Researcher: The target is an Actinomycetes protein with an antitoxin Xre/MbcA/ParS-like toxin-binding domain: MAKQDNVSFMRLVDDVTETVIPQSDFALAVGASERTVQNWSSGQTKPRGDAVRRVLDLVYLVKELREVYTDEGIHIWLQSRNRNLNGRRPLDLLGAGQIDEVLDEVQRVVGGM

The starting binder is an antibody Fv: VH: QVQLQESGPGLVKPSETLSLTCTVSGFPVSKSYWHWVRQAPGKGLEWLGVILFGEVTFYNTPFTSRLTISVDTSKNQFSLKLSSVTAADTAVYYCARERIYFFGHWGQGTLVTVSS VL: EIVLTQSPDFQSVTPKEKVTITCRASQSVRNKLHWYQQKPDQSPKLLIKHASQLASGIPSRFSGSGSGTDFTLTINSLEAEDAATYYCQQTDSLSRTFGQGTKLEIK

Predicted structure:
Amino acid sequence: MAKQDNVSFMRLVDDVTETVIPQSDFALAVGASERTVQNWSSGQTKPRGDAVRRVLDLVYLVKELREVYTDEGIHIWLQSRNRNLNGRRPLDLLGAGQIDEVLDEVQRVVGGM
Amino acid sequence: QVQLQESGPGLVKPSETLSLTCTVSGFPVSKSYWHWVRQAPGKGLEWLGVILFGEVTFYNTPFTSRLTISVDTSKNQFSLKLSSVTAADTAVYYCARERIYFFGHWGQGTLVTVSS
Amino acid sequence: EIVLTQSPDFQSVTPKEKVTITCRASQSVRNKLHWYQQKPDQSPKLLIKHASQLASGIPSRFSGSGSGTDFTLTINSLEAEDAATYYCQQTDSLSRTFGQGTKLEIK
Repeated sequence: MAKQDNVSFMRLVDDVTETVIPQSDFALAVGASERTVQNWSSGQTKPRGDAVRRVLDLVYLVKELREVYTDEGIHIWLQSRNRNLNGRRPLDLLGAGQIDEVLDEVQRVVGGM
Repeated sequence: QVQLQESGPGLVKPSETLSLTCTVSGFPVSKSYWHWVRQAPGKGLEWLGVILFGEVTFYNTPFTSRLTISVDTSKNQFSLKLSSVTAADTAVYYCARERIYFFGHWGQGTLVTVSS
Repeated sequence: EIVLTQSPDFQSVTPKEKVTITCRASQSVRNKLHWYQQKPDQSPKLLIKHASQLASGIPSRFSGSGSGTDFTLTINSLEAEDAATYYCQQTDSLSRTFGQGTKLEIK
């Protein structure tokens, strides 16, 4: 079970926060404090409970979007109003805990290629 | 079209290491979630573990001490090593690709028998 | 650990009839519950994703319903080619757990 879980989550968080979105936006998207994300990024702690699901969902979303966008493009996509999301920003929906709607739009964007 | 194909020895001796490779075509192995699943004869599907994006691994609890999953990006392959095998490890082994929480692509499976 | 319990384990059914297979999770898996079909000597094939979404290329006689802990796979008007073993799978936890399987035979 403890197969270096802290290191594994550190790498997942770092992969996104180094090049796609800052730690503050990551924290908003997963419903955690920025300090908590920093602790995950340093390997001091790992996500627990619902945070595990939210971190994995956000990482998944980013990895899927990389099929069609650069990391800079993903950052822009997350912060841009999206017509298929009724003019809302994906980042705001993630912060409101509405990950399924964003994942459906990602599936449409990636699958539509 | 993404395609997966398992390969490796069909017979492994007890106490030795079972080693299998999944060759991926149509998508970079470094850019997705890749799973190993096995099925003992006449039994159900058992999830073994996953490697994400070429490096990050999670293993099913019973296998954490014996299982290693790894990637070779130059050959577009990911691999399974299961150490200290017994007859209980005899199974058909599948590799699979996960996309947004479901396994949409599976290899054909390869039978590995653990026998003296 | 999330345990998925399927019912029934086995069913012998007549073509054209409606078949219902259930999957119960030991705790909520949201909609992260998927159904696979496996014919003898073949790899599993995705039928239903996210509880109710039909996978590409799957006939419309297959449908899925449910959320949380109780899920159902329905085959409306069974065909002979549907003889197979059916598995539910949850992916809401890291373990990606499968149910024990339901074998369908055609009379």

Where do they meet?

Modeller: Mostly on target helices. HC and LC mark the binder's heavy and light chains, each numbered sequentially; unprefixed residues are the target's. CDR-H2 covers the area around Ser8, Phe9 and Leu12, CDR-H3 lies against Asp57, Tyr60, Glu64 and Gln107, and the LC forms salt bridges with Arg53, Asp57 and Asp100. All structures and all changes in binding here are computed estimates, not measurements.

Researcher: HC Phe58 rests on Ser8, Phe9 and Leu12. Does HC F58L improve binding?

Modeller: No, it's predicted to be roughly neutral. The leucine only grazes target Leu56. Elsewhere, LC Gln53 gains a hydrogen bond to Gln107 and HC Tyr101 loses its packing against Asp57. The ring seems dispensable here, but only improvements enter the parent sequence, our best design so far.

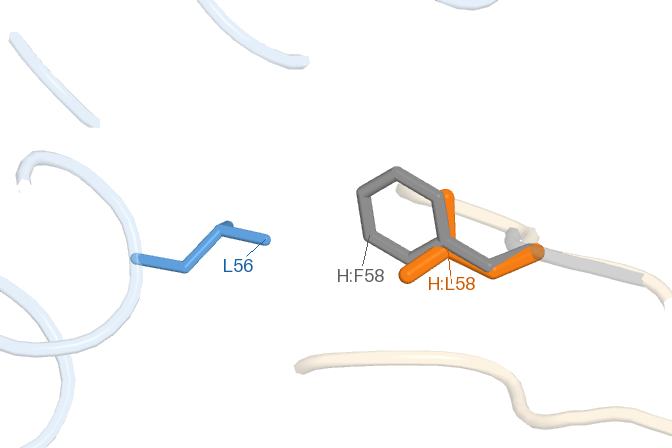
HC F58L near target Leu56, with the old side chain gray, the new one orange and the target blue. The close-ups each come from a single predicted structure, whose polar contacts are dashed; the description keeps to bonds found in a majority of the models.

Researcher: HC Ile100 sits against Glu64 and Gln107. How does HC I100F look?

Modeller: Promising: modelled binding improves. Phenylalanine keeps both contacts and adds Val106, Val110 and Gly112, so its broad ring probably covers nonpolar surface that isoleucine misses. This mutant becomes the parent sequence.

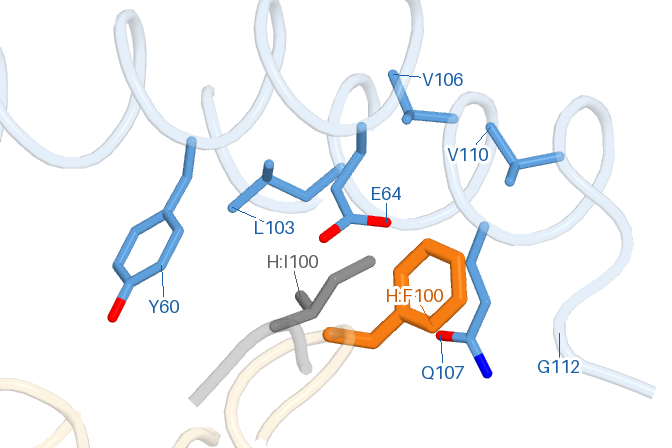
HC I100F among target Glu64, Val106, Gln107, Val110 and Gly112.

Researcher: LC Ser28, in CDR-L1, has no stable target contact. How would you describe the impact of LC S28Y?

Modeller: Negligible, by prediction. Tyrosine merely brushes Arg53, apparently burying too little surface to matter.

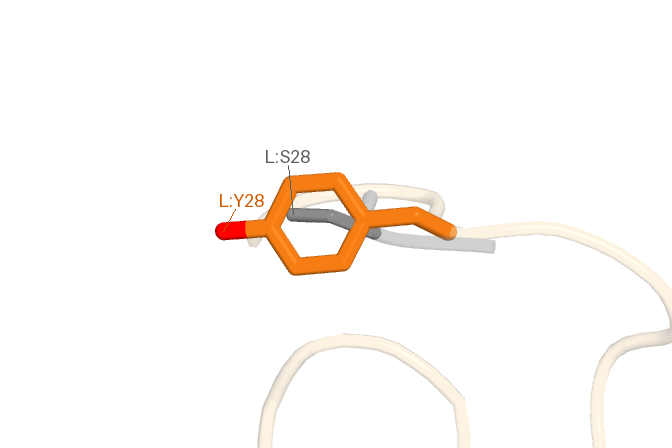
LC S28Y, with no target residue close enough to draw.

Researcher: HC Tyr33, in CDR-H1, leans on Tyr60, and HC Phe100 covers the Val106 and Val110 patch. Is HC Y33L with HC F100G likely to hurt?

Modeller: Yes, predicted binding is far worse. The mutant cannot be placed reliably on the target, so its contacts are unknown. Losing both rings plausibly removes much of the packing, and glycine may loosen the loop, but neither swap can be blamed alone.

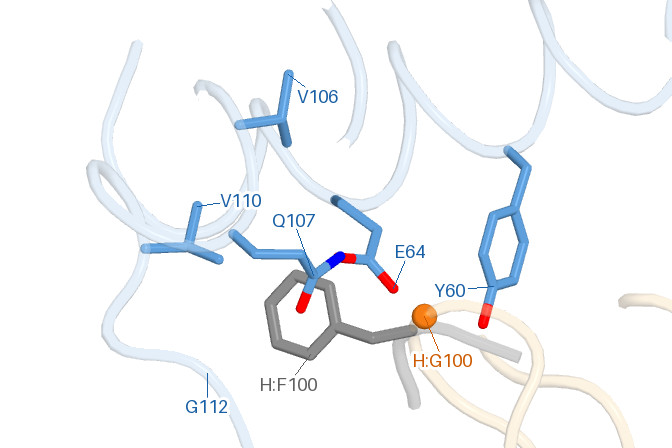
HC F100G with target Tyr60, Glu64, Val106 and Val110.

Researcher: Back at LC Ser28, which holds nothing steadily, is the LC S28G mutant a stronger binder than the parent sequence?

Modeller: No, it's computed to be equivalent. Glycine makes no lasting contact either. With large and tiny replacements both neutral, this position looks peripheral, and serine stays.

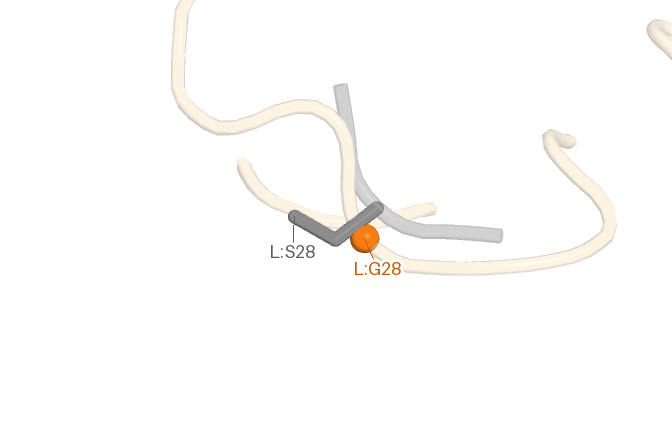
LC S28G, with no target residue within drawing range.

Researcher: HC Leu52, in CDR-H2, just reaches Leu12. Does HC L52G improve binding?

Modeller: No, it makes predicted binding worse. Glycine loses that touch, while HC Phe58 picks up Gln4. So faint a contact hardly explains the result; the leucine may support the loop's shape.

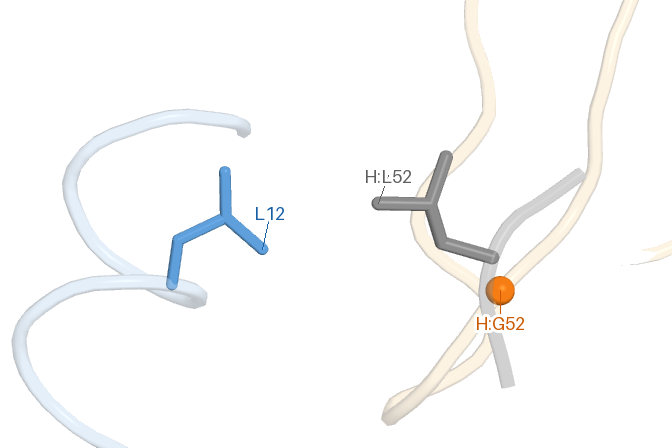
HC L52G beside target Leu12.

Researcher: LC Gln53, in CDR-L2, skims Asp104 and Gln107. How does LC Q53T look?

Modeller: Unremarkable, with modelled binding unchanged. The shorter threonine has no consistent partner, suggesting those glancing contacts contribute little.

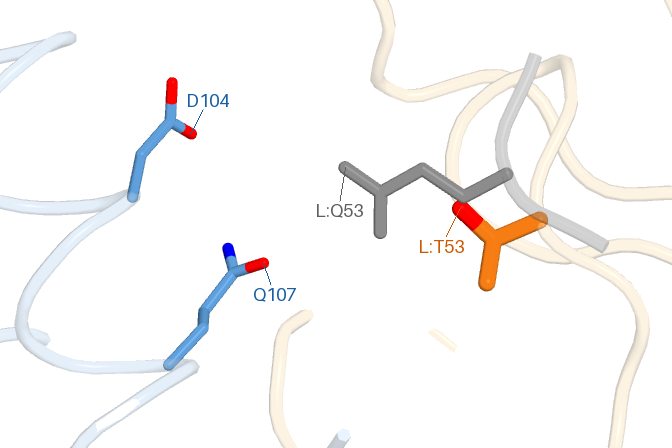
LC Q53T near target Asp104 and Gln107.

Researcher: HC Phe100 contacts Glu64, Val106, Gln107, Val110 and Gly112. What is the impact of HC F100K?

Modeller: Negative, the predictions say. Lysine keeps Gln107, hydrogen-bonds to the Gly111 backbone and bonds to Tyr60 through its own backbone. The binder shifts, and HC Arg99 settles against Glu67. Both valine contacts disappear, and the new polar bonds apparently cannot replace that hydrophobic cover.

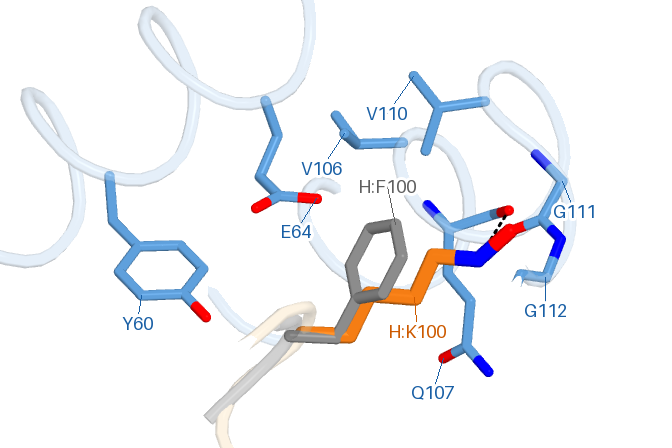
HC F100K among target Tyr60, Val106, Gln107, Val110 and Gly111.

Researcher: HC Arg99 forms a salt bridge with Glu64. Is HC R99E likely to hurt?

Modeller: No, the interaction is expected to stay about the same. The bridge goes, and glutamate only brushes Tyr60. Salt bridges can add little when water serves their charges nearly as well, which may apply here.

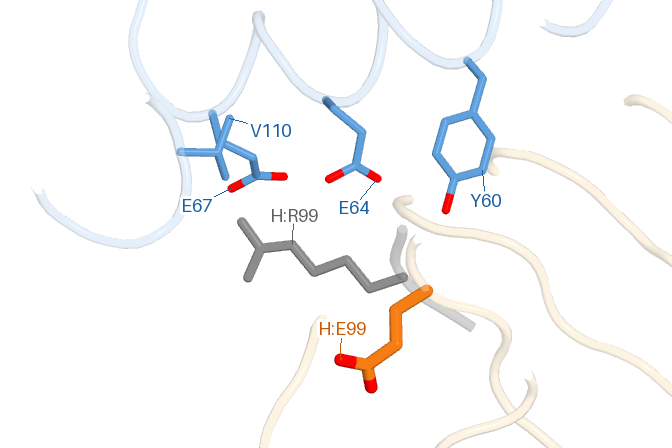
HC R99E near target Tyr60, Glu64 and Glu67.

Researcher: HC Tyr101 hydrogen-bonds to Asp57 and lies against Tyr60 and Leu103, beside HC Phe100 on the valines. Is the mutant with HC F100L and HC Y101K stronger than the parent sequence?

Modeller: No, it's predicted to be weaker. HC Leu100 touches Glu64, Leu103 and Gln107 but misses the valines. HC Lys101 forms a salt bridge with Asp57, and both new residues make backbone hydrogen bonds to Tyr60. Lost packing may outweigh the new bridge, though this mutant cannot separate the swaps.

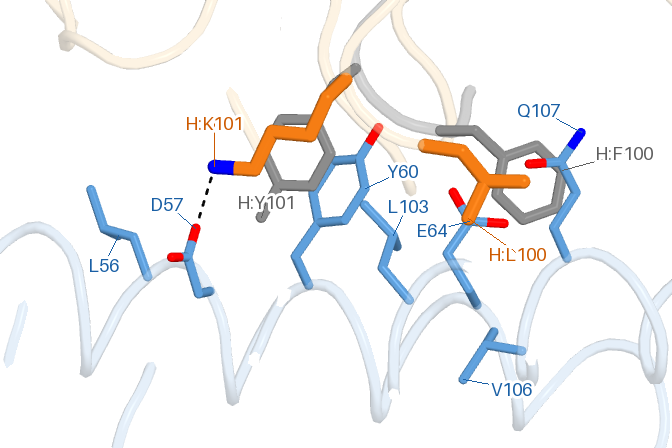
HC F100L and HC Y101K with target Asp57, Tyr60, Glu64, Leu103 and Gln107.

Researcher: From those same residues, on the valines and Asp57, does HC F100Y with HC Y101T improve binding?

Modeller: No, computed binding worsens. HC Tyr100 rests only on Tyr60 and Gln107, and HC Thr101 has no steady partner. The added hydroxyl may suit the nonpolar patch poorly, and threonine may be too short to reach Asp57; either could contribute.

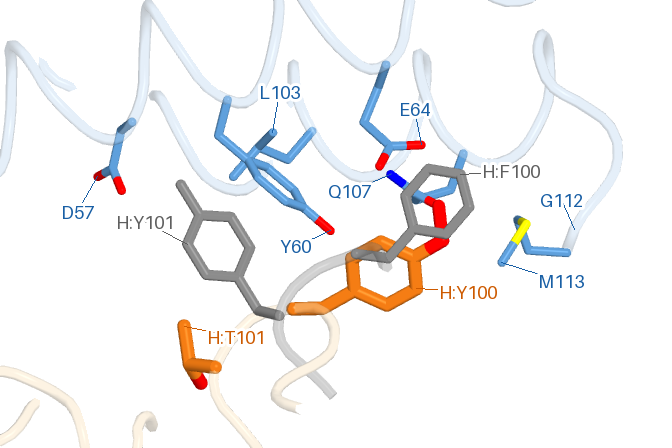
HC F100Y and HC Y101T with target Asp57, Tyr60, Leu103 and Gln107.

Researcher: The parent sequence still carries only HC I100F, and its HC Val56 touches Ser8 and Leu12. How does HC V56L look?

Modeller: Very promising: predicted binding improves greatly. Leucine keeps both contacts and adds Phe9. Nearby, HC Leu52 meets target Leu56, HC Phe53 meets Tyr60, and HC Glu55 gains a salt bridge with Arg11, while LC Arg30 stops packing against Arg53. The longer hydrophobic side chain probably seats all of CDR-H2 better. The swap joins the parent sequence.

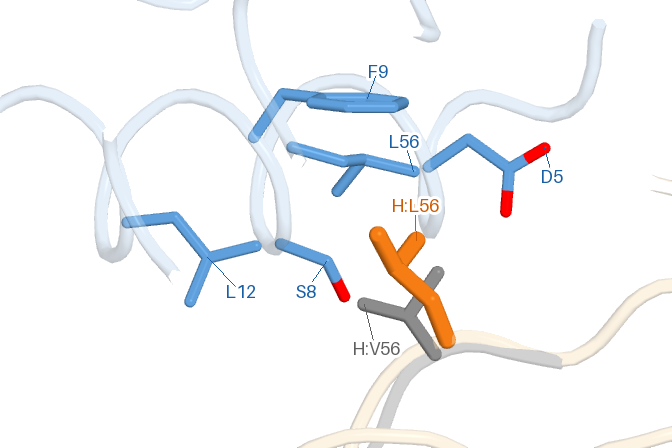
HC V56L among target Asp5, Ser8, Phe9 and Leu12.

Researcher: HC Tyr101 still contacts Asp57, Tyr60 and Leu103. LC Arg30 hydrogen-bonds to the Gly97 backbone and lies near Arg53, another positive charge. How would you describe the impact of HC Y101K with LC R30K?

Modeller: Positive, by prediction, and both are carried forward. HC Lys101 forms a salt bridge with Asp57 and touches Leu103. LC Lys30, still near Arg53, takes over the Asp100 bridge from LC Lys32. HC Glu55 gains packing and a hydrogen bond at Ser8, and HC Phe100 adds Leu103. The lysines plausibly suit these acidic residues, though neither earns sole credit. HC Y101K also appears in the earlier mutant with HC F100L, which casts suspicion on that leucine, although the backgrounds differ.

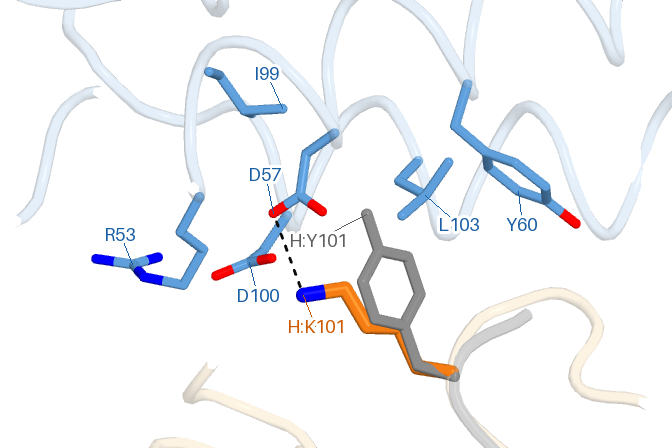
HC Y101K with target Asp57, Tyr60, Asp100 and Leu103.

Researcher: HC Arg99 lies against Glu64 and pairs with its charge, while HC His105 has no regular contact. Is HC R99G with HC H105F likely to hurt?

Modeller: No, the modelled interaction stays about the same. Glycine grazes Tyr60 and phenylalanine finds no stable partner. Again the Glu64 bridge seems expendable. Neither swap is kept.

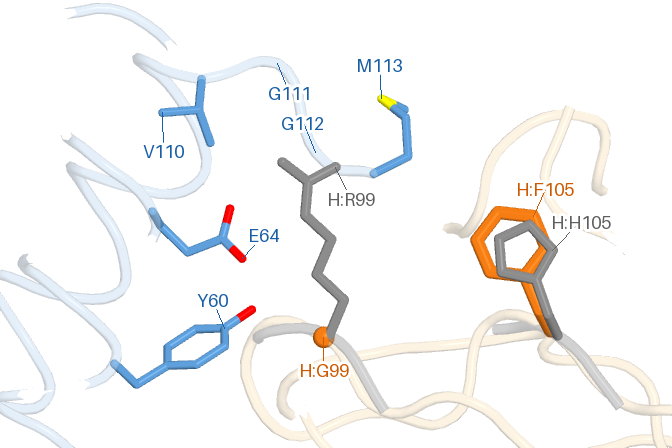
HC R99G and HC H105F with target Tyr60, Glu64, Val110 and Met113.

Researcher: HC Phe100 now spans Tyr60, Glu64, Leu103, Val106, Gln107, Val110 and Gly112, and HC Phe102 rests on Met113. Is the mutant with HC F100L and HC F102Y stronger than the parent sequence?

Modeller: No, it's predicted to be far weaker. Leucine retains only Gln107 and the backbone hydrogen bond to Tyr60, while tyrosine leaves Met113 and scarcely reaches Gln107. HC Lys31 loses its salt bridge with Glu67, and HC Glu55 loses Ser8. Poorer CDR-H3 packing may unsettle the other loops, but each swap's share is unknown.

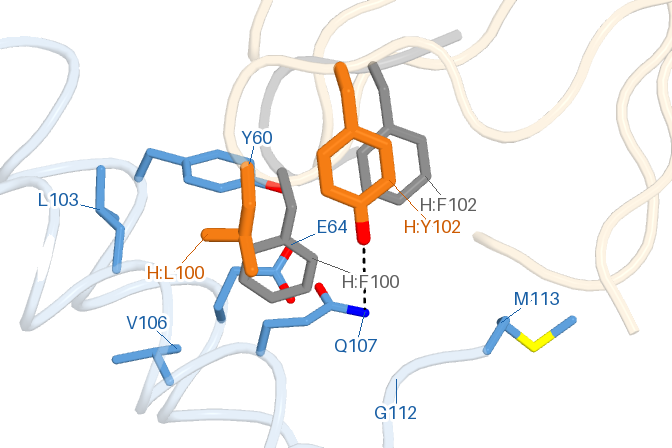
HC F100L and HC F102Y with target Tyr60, Val106, Gln107 and Met113.

Researcher: Which design is best overall?

Modeller: The one with HC V56L, HC I100F, HC Y101K and LC R30K. Its interface is confidently modelled, and it is predicted to bind far better than the start: VH: QVQLQESGPGLVKPSETLSLTCTVSGFPVSKSYWHWVRQAPGKGLEWLGVILFGELTFYNTPFTSRLTISVDTSKNQFSLKLSSVTAADTAVYYCARERFKFFGHWGQGTLVTVSS VL: EIVLTQSPDFQSVTPKEKVTITCRASQSVKNKLHWYQQKPDQSPKLLIKHASQLASGIPSRFSGSGSGTDFTLTINSLEAEDAATYYCQQTDSLSRTFGQGTKLEIK

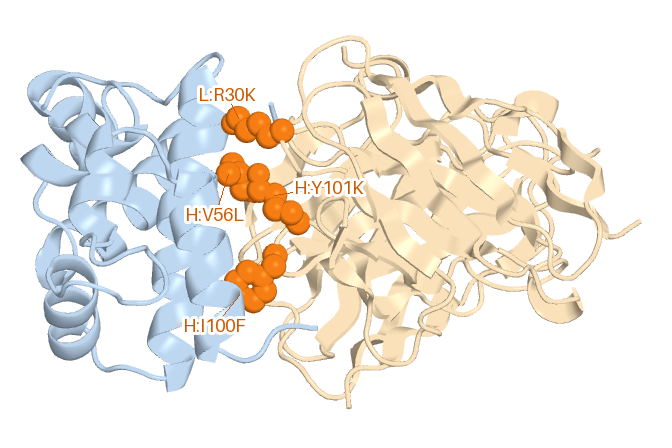
The final complex, with the target pale blue, the binder pale orange and side chains that differ from the start as orange spheres.

Researcher: What does this target want from a binder?

Modeller: The predictions favor two hydrophobic anchors, each supported by a single swap: phenylalanine at HC position 100, reaching Val106 and Val110, and leucine at HC position 56, against Phe9 and Leu12. They also favor lysines at HC 101 and LC 30, as a pair, facing Asp57 and Asp100. HC Tyr33, HC Phe53 and HC Phe102 supply aromatic packing, though their individual worth is untested.

They argue against lysine at HC 100 and glycine at HC 52, and every paired swap that replaces HC Phe100 also lowers predicted binding. The swaps tried at LC 28, LC 53, HC 58, HC 99 and HC 105 change little, so a visible contact, even a salt bridge, need not be an important one.